The starting design was a 120-residue nanobody directed at an mRNA interferase from the Bacteroidota/Chlorobiota group.

Target: MKSKTIEIKQGDICLVDFNPTLSDEIKKIRPAIIINGDFAIGLDLKIVAPITTWKNDFEKIWWLYKLVPNKQNGLNVKSAVNCYQIRCISIERIVRKLGNESKELEEIIATAQNCIEIV

Starting nanobody: QVQLQESGGGLVQPGGSLRLSCAASGLTPGYYVMSWYRQAPGKERELVATTLLSRPSTQYADSVKGRFTISRDNAKNTVSLQMNSLKPEDTAVYYCNLINIRGNLITEYWGQGTQVTVSS

Here is the predicted structure of the unmutated complex.
């Protein structure tokens, strides 16, 4: 019997089941990037930002961060990280790991932080 | 101690149907995702279908949507893949895959595979 264990880390892109949801919430099974710190806190929870397919209309929307697909991040199409719809999810919603986005991670987190900035 | 046992492969004519099963045993408490992958000769292994064991959530590769259906029998920890309208390009070894997700760890298990051959 062969088995392999890997660790889910900040910046990992995973396929996540967002159902069930309500109203304007992100739904379906979609990629999402893990944005919570890699703390050893013993909770079966992750903070994620969902990822959707890029549309040209998104260029003017500051909380939608553009990602270009590549082998490391595991995306297949030009994509948008929705930094406004960050969500705490149960690990039960994780379907599999797709890759890791380390290059753009700092900027993605900064964008998400701007969404909760005191104004 | 986690064991996966596939069954149901075989030879079938184009347009035919097969039903694959994967029985999981030795599971510890945790969150589990079961998937079918396939690998044709000279090709990389590809995802075919996925289901969560804890809830009815499924995903399919584009190449099999509308033809293949994944289903669960949680009482027996068994997942099936109903394959209809089979094509020669579906010929491959089909592997059962199980992922246990616990905390920040993903542990992945594979079955031995079952051959599906679609040939006239």
């Amino acid at each position: 019997m062969k088995s392999k264990t890997i660790e889910i880390k900040q910046g990992d892109i995973c396929l996540v089941d967002f159902n069930p949801t309500l109203s304007d919430e992100i739904k379906k099974i979609r990629p999402a990037i893990i944005i919570n710190g890699d703390f050893a806190i013993g909770l079966d929870l992750k903070i994620v930002a969902p990822i959707t397919t890029w549309k040209n209309d998104f260029e003017k929307i500051w909380w939608l961060y553009k990602l270009v697909p590549n082998k490391q991040n595991g995306l297949n199409v030009k994509s948008a990280v929705n930094c406004y719809q960050i969500r705490c999810i149960s690990i039960e919603r994780i379907v599999r790991k797709l890759g890791n986005e380390s290059k753009e991670l700092e900027e993605i987190i900064a964008t998400a932080q701007n969404c909760i900035e005191i104004v | 101690q986690v064991q996966l046992q596939e069954s149901g492969g075989g030879l079938v004519q184009p347009g035919g149907s097969l039903r694959l099963s994967c029985a999981a045993s030795g599971l510890t408490p945790g969150y589990y995702v079961m998937s079918w992958y396939r690998q044709a000769p000279g090709k990389e292994r590809e995802l075919v279908a996925t289901t969560l064991l804890s809830r009815p959530s499924t995903q399919y590769a584009d190449s099999v949507k509308g033809r293949f259906t994944i289903s669960r029998d949680n009482a027996k920890n068994t997942v099936s893949l109903q394959m209809n309208s089979l094509k020669p390009e579906d010929t491959a070894v089909y592997y059962c895959n199980l992922i246990n997700i616990r905390g920040n760890l993903i542990t992945e298990y594979w079955g031995q595979g079952t051959q599906v051959t679609v040939s006239s």

All structures and binding effects described here were computed, not measured. Numbering runs sequentially along each chain and follows no antibody scheme.

CDR3 lay along the target's N-terminal strand, with binder residues N104, I106 and E108 pairing backbone to backbone with target I8, I6 and K4. Binder Y31, V33, I99 and I101 covered the target's short helix and the segment after it, from I91 to R96. In CDR2, R55 and S57 converged on target D17.

## Step 1: V33D

Binder V33, in CDR1, rested against target V95. Following V33D, the nanobody was predicted to bind far less tightly, and it could not be placed reliably on the target. A carboxylate facing valine would probably lose its water without finding a polar partner.

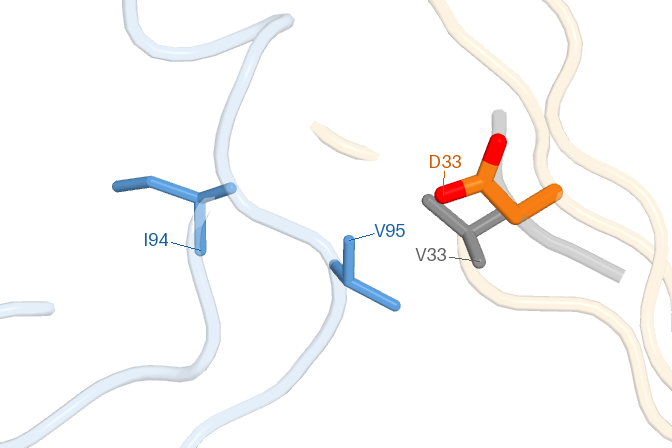
V33D near target I94 and V95, with the old side chain in gray, the new one in orange and target residues in blue. Dashes in these pictures mark polar contacts in a single prediction; the text follows the consensus of the predictions, so the two can differ.

## Step 2: R102P

R102, in the binder's CDR3, only grazed target D44 and I91. Under R102P, computed affinity fell sharply, and the binding mode became uncertain. With so little direct contact at stake, I suspect that proline distorted the loop leading into the strand pairing.

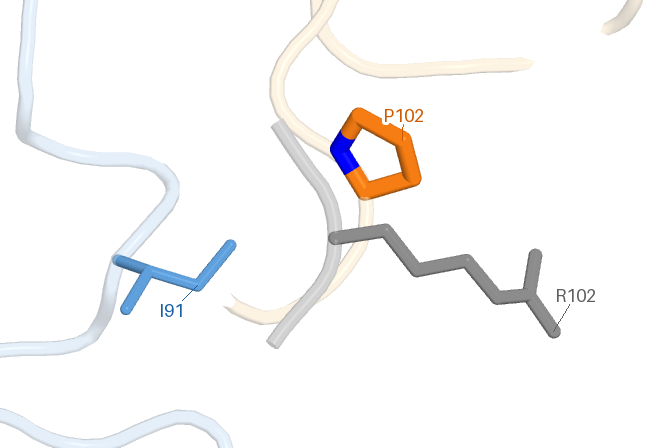
R102P beside target I91.

## Step 3: S54A

Binder S54, in CDR2, brushed target E92. Making S54A left predicted binding about where it was. Alanine brushed E92 too, while binder N104 gained a backbone hydrogen bond and packing with target I41, and Y109 lost target M1. The hydroxyl seemed to matter little in this design, and the mutation was not kept.

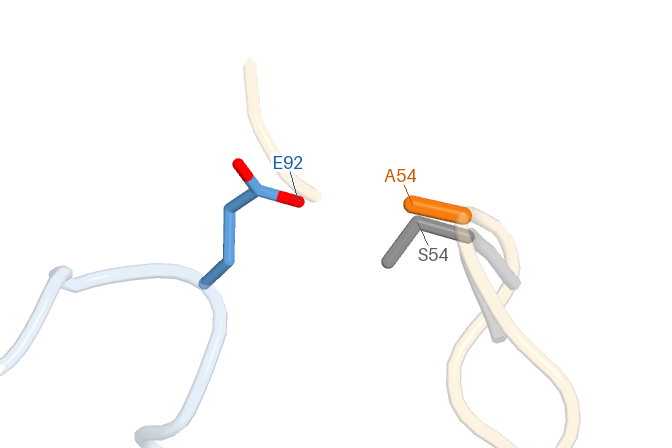
S54A beside target E92.

## Step 4: R55Y

Binder R55 formed a salt bridge with target D17 and a hydrogen bond to the N19 backbone, though it lay near the like charge of target R93. With the starting design as the baseline, R55Y lowered predicted affinity and gave no dependable pose. Losing the salt bridge probably outweighed any relief from repulsion.

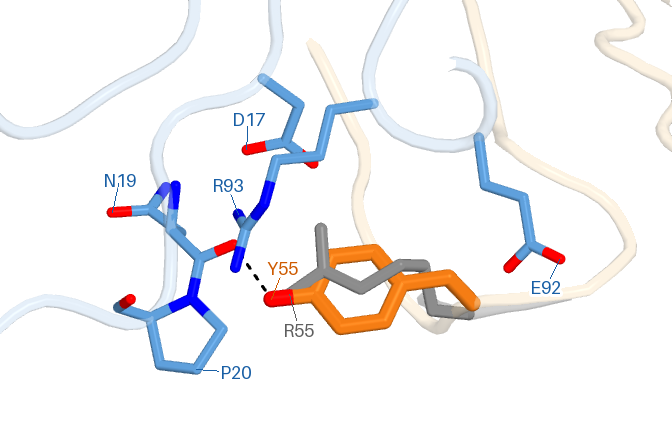
R55Y among target D17, N19, E92 and R93.

## Step 5: S54L+G103L

Binder S54 lay at the edge of target E92, and the backbone of G103 hydrogen-bonded to target D44. Variant S54L+G103L was predicted to be strongly affinity-lowering, with no settled position on the target. Leucine might have crowded either site or disfavored a turn that needed glycine, but the two effects could not be separated.

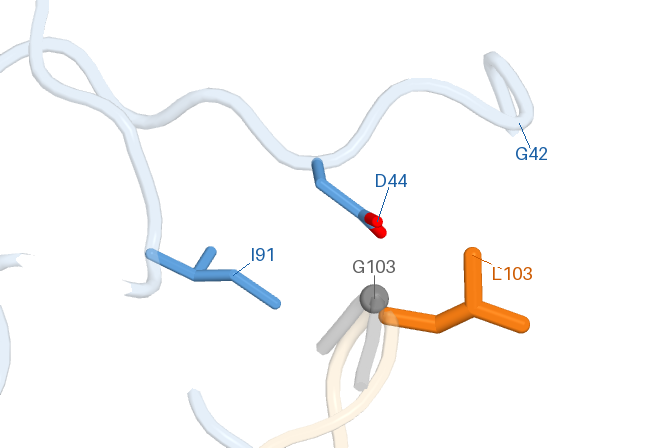
G103L near target G42, D44 and I91.

## Step 6: Y31L+L52N

Binder Y31 lay against target I91 and E92, while L52 lightly touched target D17, E92 and V95. As for Y31L+L52N, predicted binding suffered badly, and no trustworthy complex emerged. An aromatic ring and a nonpolar side chain were lost together, so either could have been responsible.

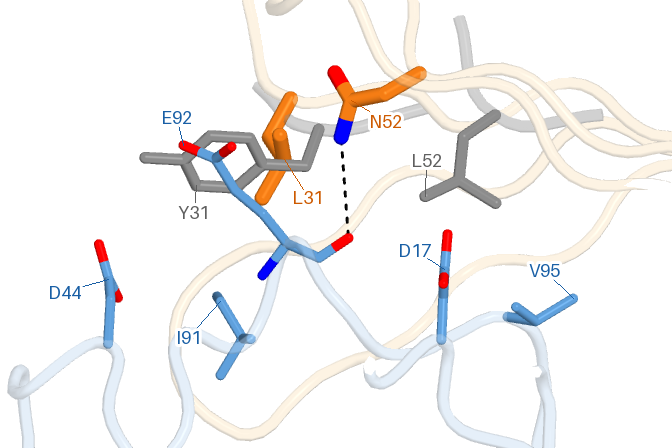
Y31L+L52N facing target D17, I91, E92 and V95.

## Step 7: I106F+E108R

Both binder residues paired with the target's strand, E108 with K4 and I106 with I6, and the I106 side chain also contacted I6 and I8. Following I106F+E108R, the binder was expected to hold the target much more weakly, and its placement was unresolved. The ring may have been too bulky, or arginine unwelcome near target K4 and R96.

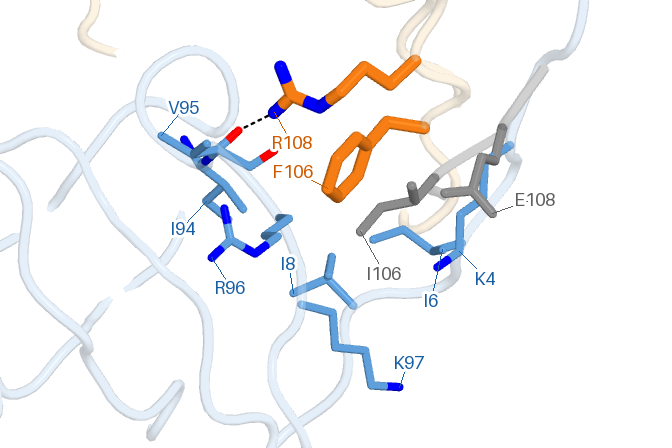
I106F+E108R near target K4, I6, I8 and R96.

## Step 8: S57R+I101V

Binder S57 hydrogen-bonded to target D17, and I101 nestled against target I91 and I94. Under S57R+I101V, modelled affinity dropped steeply, leaving no credible pose. Arginine could have overfilled the serine's site, and valine could have loosened the nonpolar packing, but neither was tested alone.

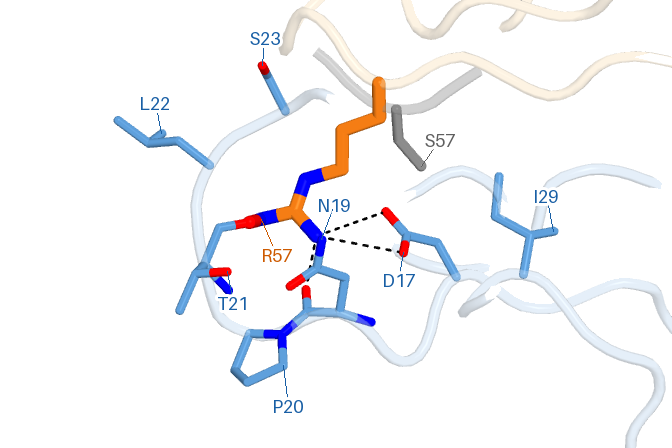
S57R near target D17, N19, P20 and I29.

## Step 9: R55N

R55N put a short, neutral amide in place of the binder arginine that reached target D17 and N19. With this mutation, predicted binding went down, and the pose was again doubtful. Since tyrosine had also fared worse, the position probably needed arginine's charge and reach more than hydrogen bonding in general.

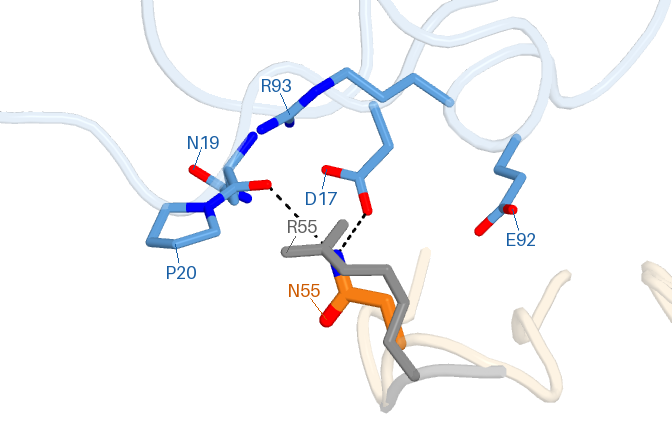
R55N among target D17, N19, E92 and R93.

## Step 10: Y31F+L105M

Binder Y31 covered target I91 and E92, and L105 lay across target T5 and E7. Against the best design so far, still the starting one, Y31F+L105M greatly lowered computed affinity. No reliable complex was obtained, and the original contacts do not explain why such conservative changes cost so much.

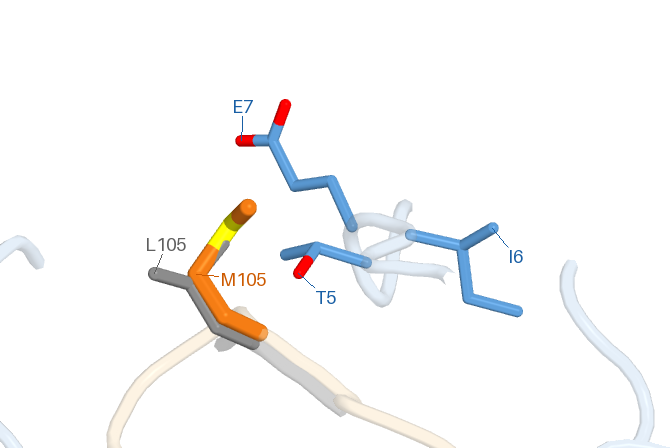
L105M over target T5, I6 and E7.

## Step 11: I106L+Y109G

Binder I106 sat against target I6 and I8, and Y109 against target M1 and S3. Variant I106L+Y109G was predicted to be affinity-enhancing and became the best design so far.

Leucine kept the backbone pairing and the old packing while also reaching target R96. Glycine only skimmed target M1 to S3, but binder V2 now met M1. Framework Y37 gained a hydrogen bond to R96, and R55 lost its bond to the N19 backbone. The binder may have settled closer around R96, though neither mutation can take sole credit.

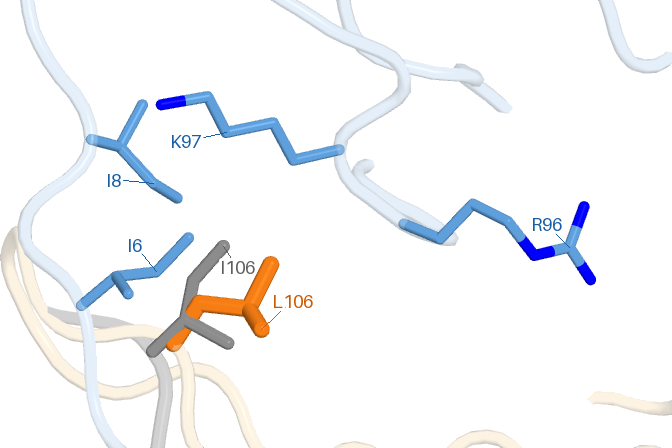
I106L among target I6, I8, R96 and K97.

## Step 12: L52W

In the updated design, binder L52 leaned against target D17. When it came to L52W, predicted binding suffered, and the nanobody's position was uncertain. A rigid indole was probably too large for the space beside D17.

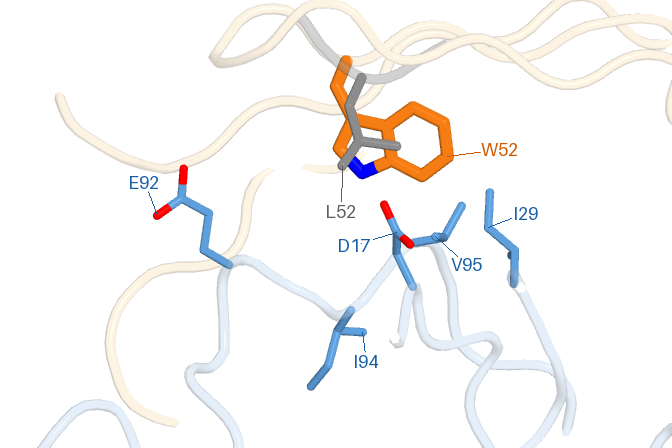
L52W near target D17, I29, E92 and V95.

## Step 13: L52M

L52M replaced the same binder leucine, next to target D17, with an unbranched side chain. Following this mutation, the nanobody was predicted to bind more tightly, and it became the best design so far.

Methionine lay against target R93 and V95. Binder S54 gained a hydrogen bond to target E92, and R55 recovered its bond to the N19 backbone. A flexible chain could apparently reach nonpolar surface without the bulk of tryptophan, letting CDR2 seat better.

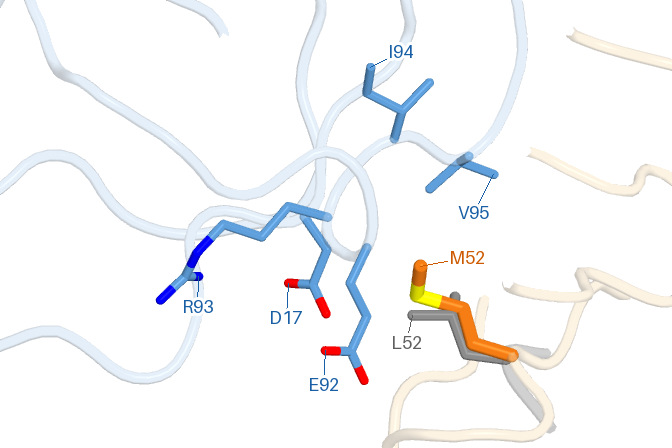
L52M among target D17, E92, R93 and V95.

## Step 14: T50H

Binder T50, in CDR2, made only glancing contact with target V95. Under T50H, computed affinity held roughly steady. Histidine contacted V95 more fully, but binder M52 lost its own contact there, so one probably just substituted for the other. Threonine was retained.

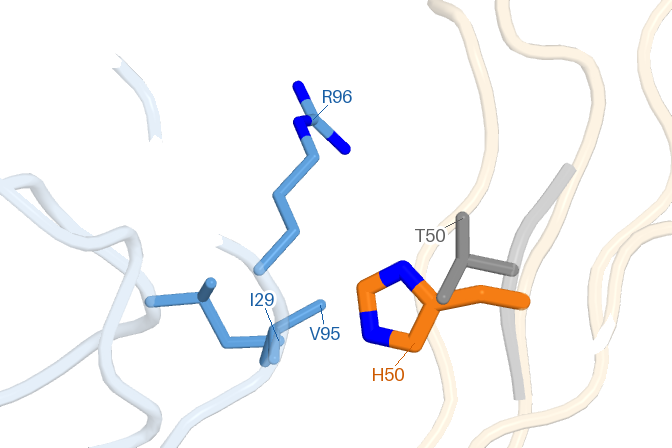
T50H near target I29, V95 and R96.

## Step 15: S57K

Binder S57 still donated its hydrogen bond to target D17. Making S57K sent predicted binding far down, with no convincing pose. Lysine might seem a natural partner for aspartate, but binder R55 already supplied a positive charge there. Together with the earlier pair containing S57R, this suggested that a long cation fitted the site poorly.

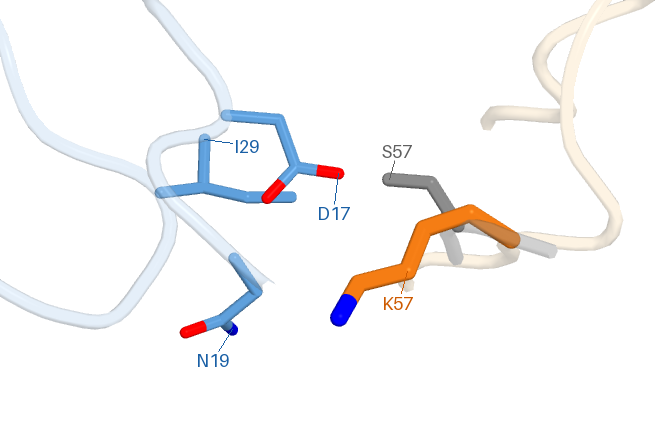
S57K near target D17, N19 and I29.

## Step 16: Y31L

Y31L, this time alone, removed the binder ring that lay against target I91 and E92. With the best design so far as the baseline, it greatly lowered predicted affinity. Leucine still touched both residues, so the contacts do not explain the loss. Tyrosine's broad face, its hydroxyl or its support of CDR1 may have mattered.

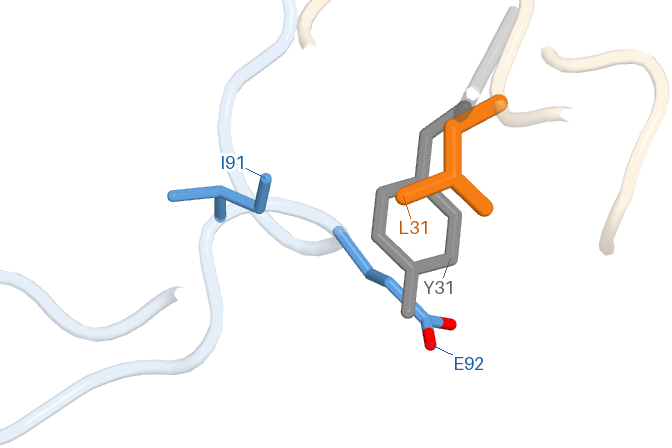
Y31L against target I91 and E92.

## Step 17: Y31F+V33L

These CDR1 residues covered adjacent target surfaces, Y31 at I91 and E92, and V33 at V95. Variant Y31F+V33L was computed to be strongly affinity-lowering and could not be positioned with confidence. Both pairs containing Y31F had now fared badly, hinting at a role for the hydroxyl, though crowding by L33 could also explain this result.

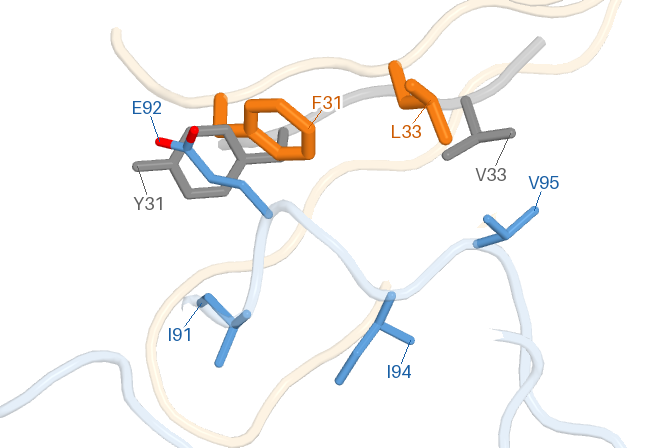
Y31F+V33L facing target I91, E92, I94 and V95.

## Step 18: L106Q

Binder L106 paired with the backbone of target I6 and lay among I6, I8 and R96. In the case of L106Q, predicted binding improved, giving a new best design so far.

Glutamine preserved those contacts and added a hydrogen bond to the backbone of target K97. Its methylenes probably supplied enough packing while its amide satisfied a polar group at the edge of the site.

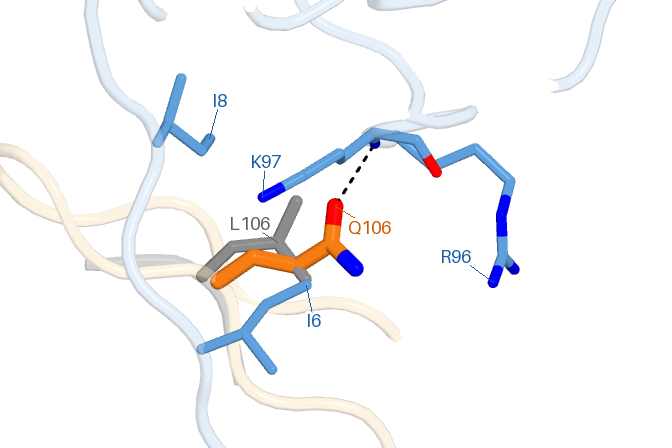
L106Q among target I6, I8, R96 and K97.

## Step 19: N104S

Binder N104 paired with the backbone of target I8 and by now also hydrogen-bonded to target K46. Following N104S, the nanobody was predicted to bind about as tightly as before. Serine kept both interactions, suggesting that either small polar residue would serve. The mutation was not carried forward.

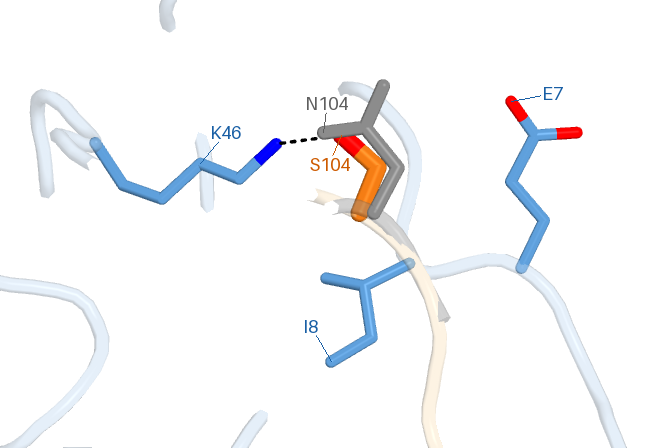
N104S near target E7, I8 and K46.

## What the target wants

The best design overall came from step 18 and differed from the start by L52M+I106Q+Y109G. It was predicted to bind far better than the starting nanobody, with a confidently modelled interface.

Final nanobody: QVQLQESGGGLVQPGGSLRLSCAASGLTPGYYVMSWYRQAPGKERELVATTMLSRPSTQYADSVKGRFTISRDNAKNTVSLQMNSLKPEDTAVYYCNLINIRGNLQTEGWGQGTQVTVSS

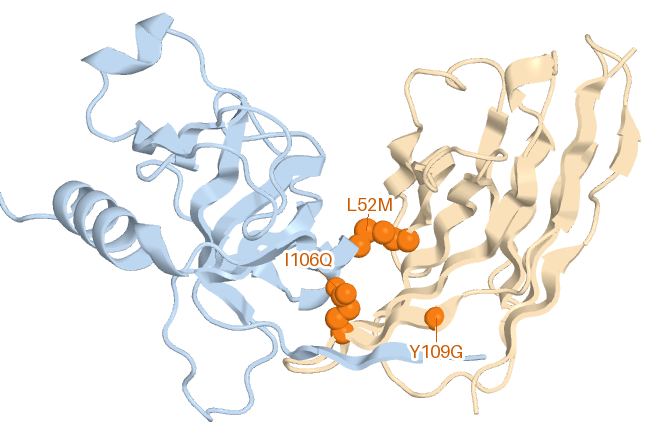
The final complex, with the target in pale blue, the binder in pale orange and the side chains that differ from the start as orange spheres.

The predictions favor a CDR3 that pairs with the target's N-terminal strand through binder positions 104, 106 and 108. Position 104 accepted asparagine or serine, and 106 did best with glutamine, which both packed and reached the target's K97 backbone. In the final model, target R96 was held by a hydrogen bond from binder Y37, a salt bridge from E108, and packing from I99 and Q106. Glycine served at 109, although it was never tested alone.

Over target I91 to V95, the predictions favor tyrosine at binder position 31, a small nonpolar residue at 33 and flexible methionine at 52, with I101 left in place. At target D17, they favor arginine at 55 beside a small hydrogen-bond donor at 57.

They argue against aspartate at 33, leucine at 31, tryptophan at 52, a neutral replacement at 55, a long cation at 57 and proline at 102. Bulk at 54, 103 or 106 and a charge reversal at 108 also look risky, but that evidence came only from paired mutations.